# Tuning an antibody against a Thorarchaeota DUF211 protein

This site asks a binder to cover greasy side chains while satisfying the charged and polar ones right beside them. On the target, a DUF211 domain-containing protein from a Thorarchaeota archaeon, a helical face mixes Met31 and Ile72 with Arg34, Glu71 and Gln75. Nearby strands and loops set Leu18 and Val79 beside Lys19 and Asn51.

Target: MGNESLPHGIRRIVLDVLKPHSPRLTDLALMLTRDERVNGLNISLKEVDQNTESITIYIEGDDLSYDSIKEILEQAGAVIHSIDQVVAGRRFVEEVKIQPENS

Starting antibody Fv: VH: EVQLQQSGTVLARPGASVKMSCKASGYTSDRSMSHWVKQRPGQGLEWIGTISPWIDYISYNQKFKGKAKLTAVTSASTAYMEVSSLTNEDSAVYYCTRDVSGISNRMAYWGQGTSVTVSS VL: DVLMTQTPLSLPVSLGDQASISCRSSQSLLFDGINLFLEWYLQKPGQSPKLLIYKASNRASGVPDRFSGSGSGTDFTLKISRVEAEDLGVYYCFQGLGSRTFGGGTKLEIK

Modelled complex:
Amino acid sequence: MGNESLPHGIRRIVLDVLKPHSPRLTDLALMLTRDERVNGLNISLKEVDQNTESITIYIEGDDLSYDSIKEILEQAGAVIHSIDQVVAGRRFVEEVKIQPENS
Amino acid sequence: EVQLQQSGTVLARPGASVKMSCKASGYTSDRSMSHWVKQRPGQGLEWIGTISPWIDYISYNQKFKGKAKLTAVTSASTAYMEVSSLTNEDSAVYYCTRDVSGISNRMAYWGQGTSVTVSS
Amino acid sequence: DVLMTQTPLSLPVSLGDQASISCRSSQSLLFDGINLFLEWYLQKPGQSPKLLIYKASNRASGVPDRFSGSGSGTDFTLKISRVEAEDLGVYYCFQGLGSRTFGGGTKLEIK
């Protein structure tokens, strides 16, 4: 009998992604929700170029699989440019903004 | 090895519809994409559309939107394409293809083709 | 749509010759600095097409090393270092960026 609450899974991934103009952002969002480990997501459009759209995808879930998310994105013709944030464990540790004082 | 078996030759009348099938055997993945490609006699290859059932995604070449309809039954490892309102221009061999598992846009596996002839 | 233009349309060769086939796209196929969506296919007489090259330069499984792909952006080349009888057929380039399109084909045939 499994215990569900161990702090070992990936809970948030933030991705910088380049995609073709099709599929639309709304279609892409629905495609990503087909991964059952995804609890929710937010897609923000950053830039639209001649052939591509630059987007940020914020994904939260339980024991997220980067490989599964990457596969969905690749089937949509998109490419992950970078992984900008990862949060793992039982508790969400939010970003702490630390400003350099004497640079 | 993955093999794709397509349904047999179709002789059809103008204005009719045809629904053809493509069944995968061997190693199969619920996450594979299926593609359909048209080749008229003596002509090149033309992409019709792509279906990824596990993410509810279908993409059509704009030329074939409304002409072709893609569906799939994942539990049977079978993709379908229906071509409607047939004309002589629809006489062609229609190929189904599948990608390599987890790698989109690579048509690594091809069926033998379904020949459709629209009677004159 | 991205137009894919192949040259030549017909390439007569003798067995053992080097062959070179060109493909030009109407738009750059670079995606994040990589030619992710440029592929080459061979259709032998009476057969279904087969994947030869993906990502412009990577050979598909089982493809002999006499086949090589090169180029970037809008200009791509497929080379066959020593043509064998089994290499005869029609070669297609293909792009999968956005809508998917094939080139018009290049028929490799005996002189």
């Amino acid at each position: 009998m499994g215990n569900e609450s161990l702090p070992h899974g990936i809970r948030r991934i933030v991705l910088d992604v380049l995609k073709p103009h099709s599929p639309r952002l709304t279609d892409l969002a629905l495609m990503l929700t087909r991964d059952e480990r995804v609890n929710g997501l937010n897609i923000s459009l950053k830039e639209v170029d001649q052939n591509t759209e630059s987007i940020t995808i914020y994904i939260e879930g339980d024991d997220l699989s980067y490989d599964s998310i990457k596969e969905i994105l690749e089937q949509a013709g998109a490419v992950i440019h970078s992984i900008d944030q990862v949060v793992a464990g039982r508790r969400f540790v939010e970003e702490v903004k630390i400003q350099p004082e004497n640079s | 090895e993955v093999q794709l078996q397509q349904s047999g030759t179709v002789l059809a009348r103008p204005g009719a519809s045809v629904k053809m099938s493509c069944k995968a055997s061997g190693y199969t993945s619920d996450r594979s994409m299926s593609h359909w490609v048209k080749q008229r006699p003596g002509q090149g290859l033309e992409w019709i559309g792509t279906i990824s059932p596990w993410i509810d995604y279908i993409s059509y070449n704009q030329k074939f939107k409304g002409k072709a309809k893609l569906t799939a039954v994942t539990s049977a490892s079978t993709a379908y394409m229906e071509v409607s309102s047939l004309t002589n221009e629809d006489s062609a061999v229609y190929y189904c293809t599948r990608d390599v598992s987890g790698i989109s846009n690579r048509m690594a596996y091809w069926g033998q083709g379904t020949s459709v002839t629209v009677s004159s | 749509d991205v137009l894919m233009t192949q040259t030549p349309l017909s390439l007569p060769v003798s067995l053992g010759d080097q062959a070179s086939i060109s493909c030009r796209s109407s738009q750059s196929l670079l995606f994040d600095g990589i030619n992710l969506f440029l592929e080459w296919y061979l259709q032998k007489p009476g057969q279904s097409p087969k994947l030869l090259i993906y990502k412009a330069s990577n050979r598909a499984s089982g493809v002999p090393d006499r086949f090589s792909g090169s180029g970037s952006g809008t200009d791509f080349t497929l080379k066959i270092s020593r043509v064998e009888a089994e290499d005869l057929g029609v070669y297609y380039c293909f792009q999968g960026l956005g809508s998917r399109t094939f080139g018009g084909g290049t028929k490799l045939e005996i002189k």

Every structure and outcome here is computed, with no experimental check. Numbering runs sequentially along each chain. Antibody residues are marked VH or VL, and unmarked residues are the target's.

## VH Asp56Arg

VH Asp56, in CDR-H2, rests against Arg34. The model says Arg leaves the interface intact, and the swap is not kept. The new side chain still packs on Arg34 despite their like charges, while VL Phe37 loses Gly77. Charge here apparently matters little.

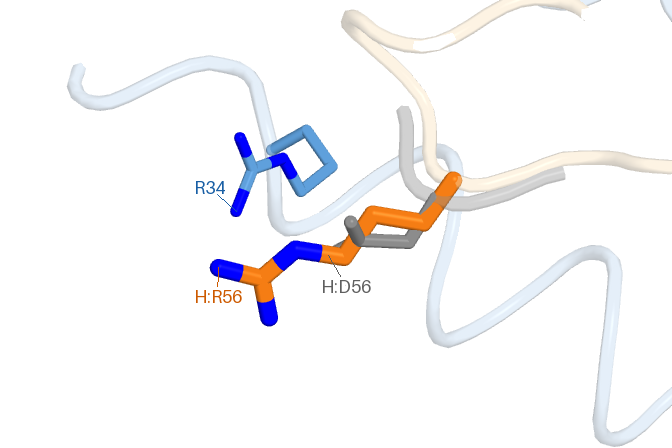
VH Asp56Arg beside Arg34, with the old side chain gray, the new one orange and the target blue. Dashes in these pictures mark polar contacts in a single prediction; some don't hold up in repeat predictions, and the text doesn't count them.

## VH Tyr57Val

VH Tyr57 lies against Pro23 and Met31. With Val, engagement likely fades sharply. No reliable pose emerges, perhaps because a short branched side chain cannot span the surface the ring covers.

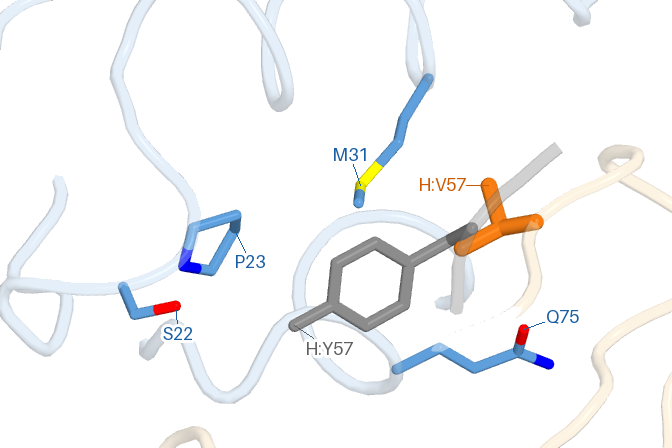
VH Tyr57Val with Ser22, Pro23, Met31 and Gln75.

## VH Ser52Gly/Asp56Glu

VH Ser52 hydrogen-bonds to Gln75, and VH Asp56 touches Arg34. This mutant is probably far looser than the best design so far, and the model cannot place it confidently. Gly removes a hydroxyl and may make CDR-H2 floppier, but the two swaps cannot be separated.

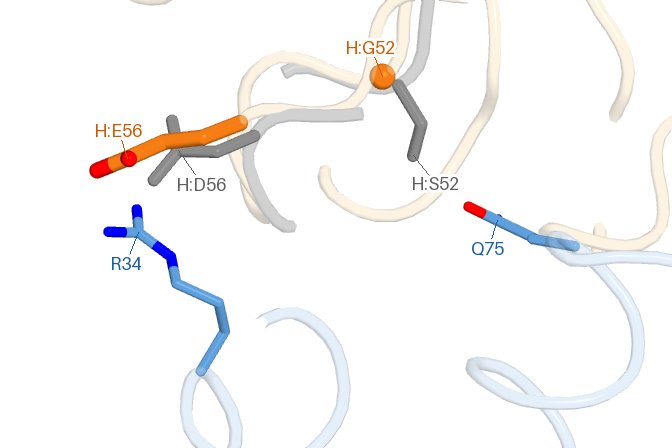
VH Ser52Gly/Asp56Glu with Arg34 and Gln75.

## VL Asp32Val

VL Asp32, in CDR-L1, sits against Leu18. With Val in place, the hold on the target is expected to stay the same, so Asp remains. Val touches both Leu18 and His81, suggesting a position that tolerates either acid or hydrocarbon.

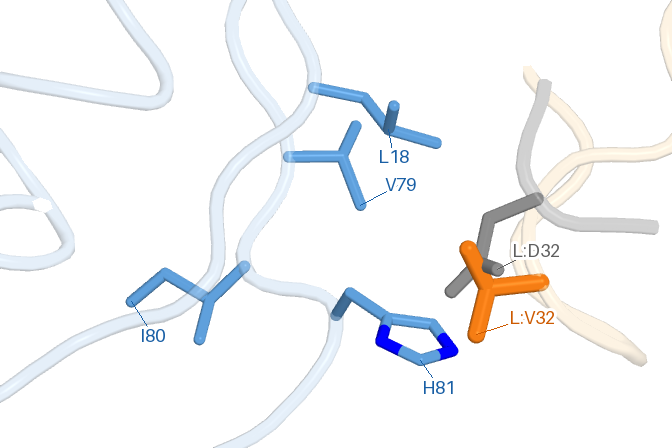
VL Asp32Val with Leu18, Val79 and His81.

## VH Ile55Phe/VL Gln27Arg

VH Ile55 packs on Met31, Arg34 and Ile72, while VL Gln27 hydrogen-bonds to Asn51. The predicted outcome is a gain of affinity, making this the best design so far.

Phe keeps the same partners and may fill the space between them better. Arg keeps the Asn51 bond and also reaches the Gln50 backbone. Elsewhere, the VL Ser28 backbone bonds to Asn51 and VH Tyr57 meets Asp27, though VH Ser52 loses Gln75 and packing on Glu71 recedes. Neither swap can claim the gain alone.

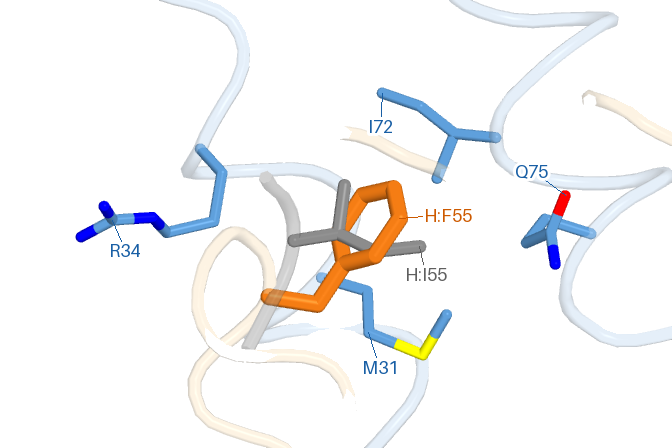
VH Ile55Phe with Met31, Arg34, Ile72 and Gln75.

## VL Leu97Phe

VL Leu97, in CDR-L3, leans on Asn51. The model says Phe weakens the interface. The ring packs on Lys19, Pro20 and Thr52 instead, while VL Phe31 loses Lys19 and the backbones of VL Ser28 and VL Leu30 let go of Asn51. The added bulk seems to displace CDR-L1.

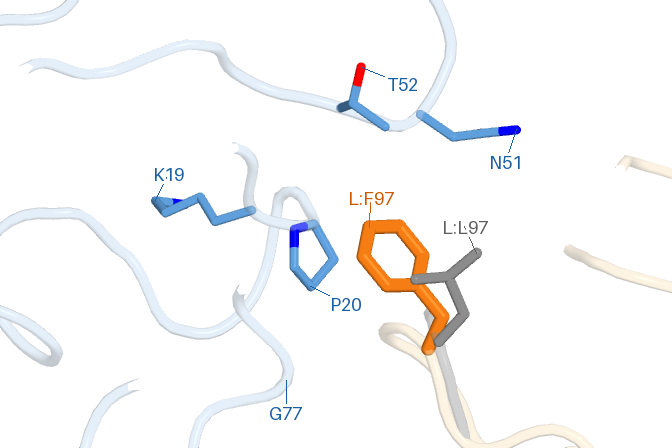
VL Leu97Phe with Lys19, Pro20, Asn51 and Thr52.

## VH Trp54Lys/Phe55Ile

VH Trp54 packs on Arg34 and bonds to it through its own backbone, and VH Phe55 covers Met31, Arg34 and Ile72. This mutant's engagement likely drops steeply, with no dependable pose. Losing both rings and putting a cation beside Arg34 could each contribute.

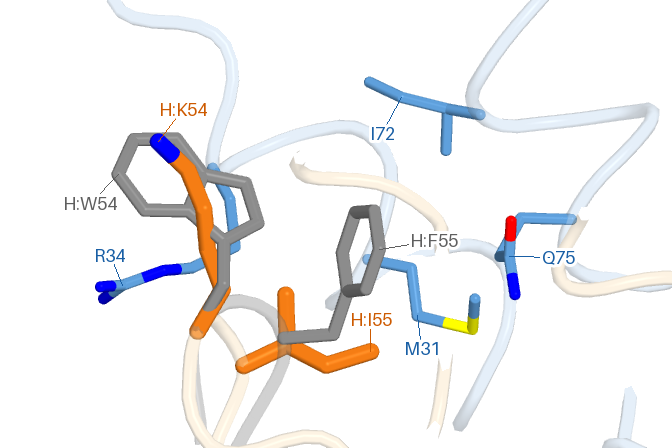
VH Trp54Lys/Phe55Ile with Met31, Arg34 and Ile72.

## VH Trp54Tyr

Here VH Trp54, Arg34's neighbor, changes alone. The mutant is probably tighter than the best design so far, and replaces it. Tyr preserves the packing and backbone bond, and adds a hydrogen bond to Arg34's backbone. A smaller ring tipped with a hydroxyl appears to suit this spot.

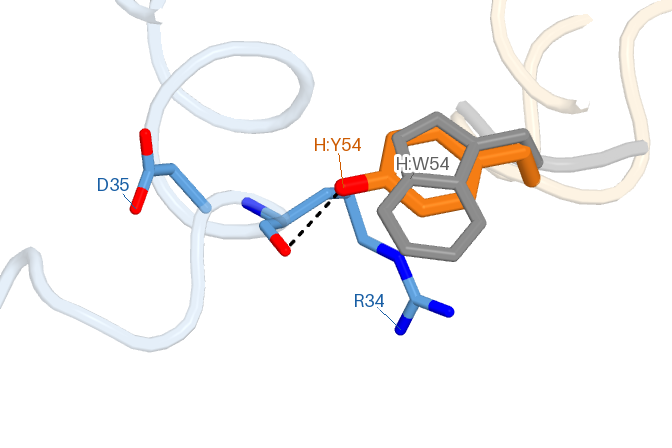
VH Trp54Tyr with Arg34 and Asp35.

## VL Leu36Ala/Leu97Phe

VL Leu36 now only grazes Val79, and VL Leu97 contacts Asn51. With both swaps, the hold is expected to loosen greatly, and no convincing pose forms. Phe97 is already unfavorable alone, and trimming VL Leu36 may also remove support for CDR-L1.

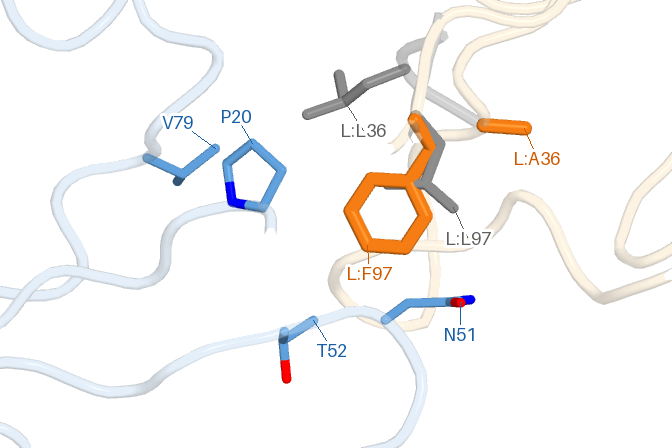
VL Leu36Ala/Leu97Phe with Pro20, Asn51, Thr52 and Val79.

## VH Arg106Ile/VL Leu97Phe

VH Arg106, in CDR-H3, has no lasting target contact, whereas VL Leu97 rests on Asn51. The prediction is a large loss of affinity, without a trustworthy pose. VL Phe97 is again a suspect, and the contacts cannot tell us what VH Ile106 does.

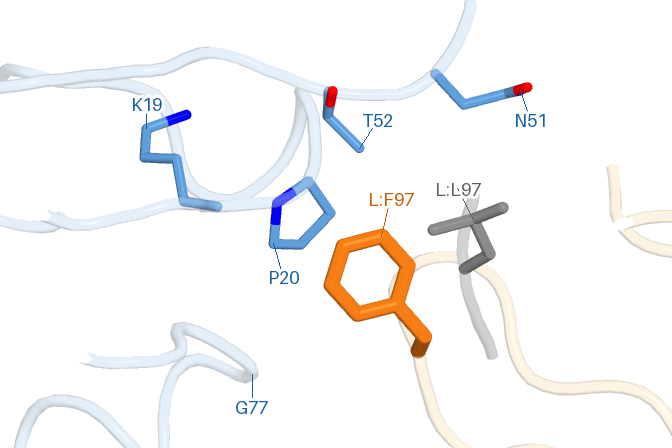
VL Leu97Phe with Lys19, Pro20, Asn51 and Thr52.

## VL Phe31Tyr

VL Phe31 nestles among Leu18, Lys19, Pro20, Thr52 and Val79. The model says Tyr weakens the interface severely. It keeps that packing and even bonds to the backbones of Leu18, Lys19 and Gly77, but VL Leu30 loses its backbone bond to Asn51. Fitting the hydroxyl may strain the loop or cost more in desolvation than the new bonds repay.

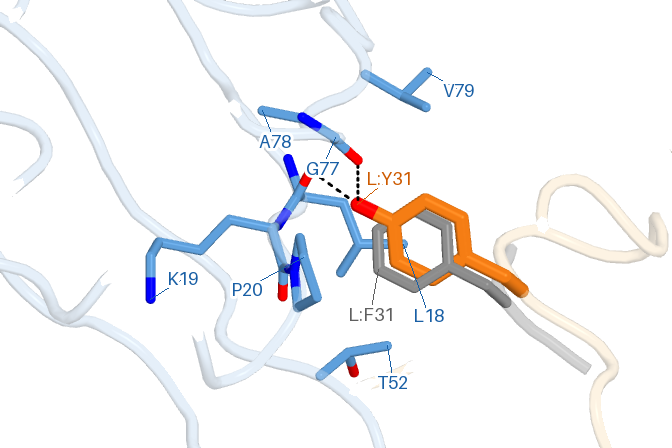
VL Phe31Tyr with Leu18, Lys19, Pro20, Thr52, Gly77 and Val79.

## VH Asp30Thr/Met33Gln

In CDR-H1, VH Asp30 makes no consistent contact, while VH Met33 packs on Met31 and Gln75. Engagement likely falls a long way for this mutant. Thr stays clear of the target, and Gln touches only Gln75. VH Arg31 loses Ile72 and the Ser68 backbone, and VH Asp99 loses its Gln75 bond. A polar amide may be a poor partner for Met31, though Thr could also disturb the loop.

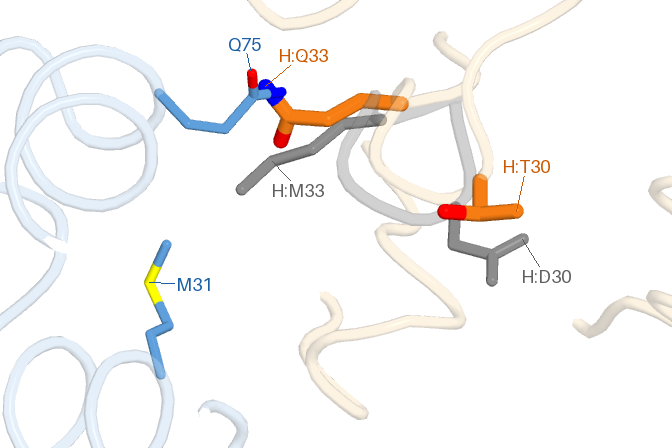
VH Asp30Thr/Met33Gln with Met31 and Gln75.

## VH Met33Gln/VL Phe31Tyr

VH Met33 contacts Met31 and Gln75, and VL Phe31 occupies the patch around Leu18 and Val79. This pair is probably much looser than the best design so far, and its placement is uncertain. VL Tyr31 alone is very costly, so this says little about VH Gln33.

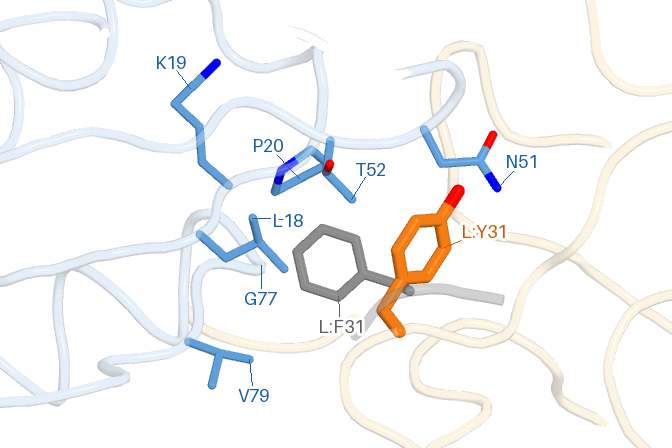
VL Phe31Tyr with Leu18, Lys19, Pro20, Asn51 and Val79.

## VH Met33Gln/VL Leu97Phe

These swaps replace VH Met33, against Met31 and Gln75, and VL Leu97, against Asn51. Together they are expected to loosen the hold badly. The pose shifts, Gln again misses Met31, and Phe settles on Lys19, Pro20 and Thr52. VH Arg31 gives up Ser68 and Ile72. The drop exceeds that of Phe97 alone in an earlier background, hinting that Gln adds damage.

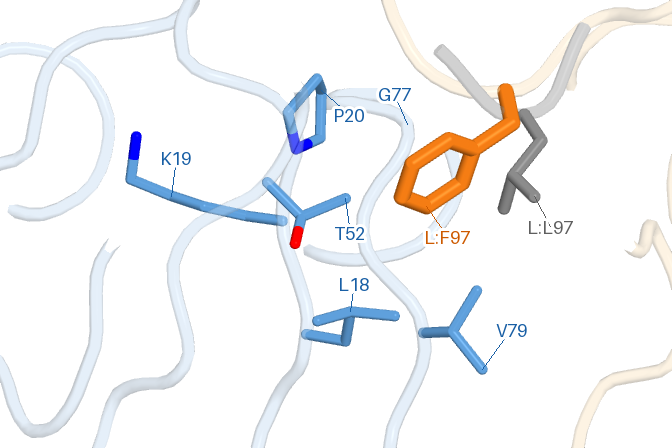
VL Leu97Phe with Lys19, Pro20 and Thr52.

## VH Ser104Leu

VH Ser104, in CDR-H3, packs on Gln75 and hydrogen-bonds to the backbones of Glu74 and Gln75. The predicted outcome is a loss of affinity. Leu finds no stable contact, VH Ser101 loses its Glu71 bond, and VH Arg31 loses the Ser68 backbone. A small hydroxyl probably fits this helix end where a bulky hydrocarbon cannot.

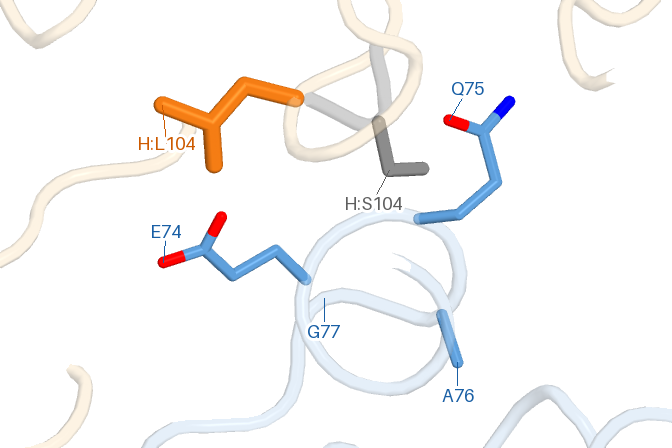
VH Ser104Leu with Glu74, Gln75, Ala76 and Gly77.

## VH Phe55Ile/VL Arg27Gln

This restores two starting residues while keeping VH Tyr54. VH Phe55 covers Met31, Arg34 and Ile72, and VL Arg27 now just brushes Gln50 and Asn51. The model says the reversal weakens the interface greatly.

The pose moves. Ile trades Arg34 for Gln75 and Ala76, VH Tyr54 loses its bond to the Arg34 backbone, and VL Gln27 hardly reaches Asn51. Phe may be what keeps Tyr54 positioned, although neither reversal is tested alone.

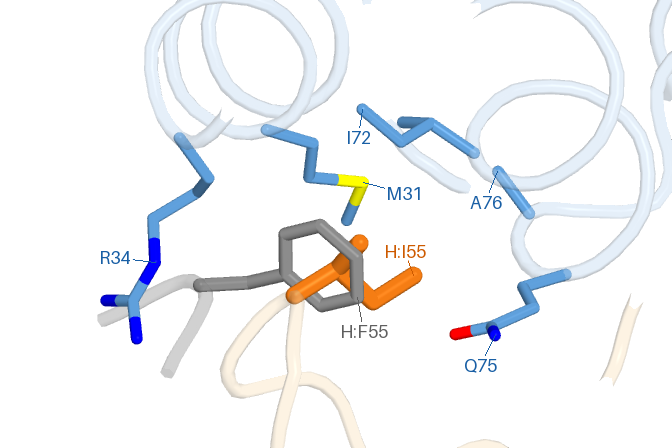
VH Phe55Ile with Met31, Arg34, Ile72, Gln75 and Ala76.

## What the predictions favor

The best design overall carries VH Trp54Tyr/Ile55Phe and VL Gln27Arg. It is predicted to bind far better than the start, with moderate confidence in the interface.

Final design: VH: EVQLQQSGTVLARPGASVKMSCKASGYTSDRSMSHWVKQRPGQGLEWIGTISPYFDYISYNQKFKGKAKLTAVTSASTAYMEVSSLTNEDSAVYYCTRDVSGISNRMAYWGQGTSVTVSS VL: DVLMTQTPLSLPVSLGDQASISCRSSRSLLFDGINLFLEWYLQKPGQSPKLLIYKASNRASGVPDRFSGSGSGTDFTLKISRVEAEDLGVYYCFQGLGSRTFGGGTKLEIK

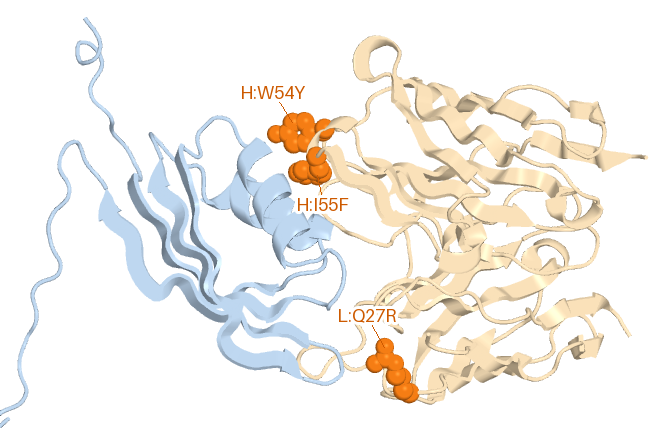
The whole final complex, with the target pale blue, the antibody pale orange and the changed side chains as orange spheres.

On the helical face, the predictions favor aromatics in CDR-H2: VH Tyr54 against Arg34, VH Phe55 over Met31 and Ile72, and VH Tyr57 by Pro23 and Asp27. VH Met33 adds nonpolar contact with Met31. Polar groups take care of the rest, with VH Arg31 on Ser68 and Glu71, and VH Asp99 and a small VH Ser104 on Gln75.

On the other patch, they favor a plain Phe at VL 31 and a modest Leu at VL 97, preserving CDR-L1's backbone bonds to Asn51. VL Arg27 is supported only in combination with VH Phe55. VH 56 and VL 32 each accept a very different residue in the starting design.

The swaps to avoid are those that shrink VH 57, enlarge VH 104 or VL 97, add a hydroxyl at VL 31 or, less certainly, make VH 33 polar. New contacts at one residue can be a poor trade when its neighbors lose their hydrogen bonds.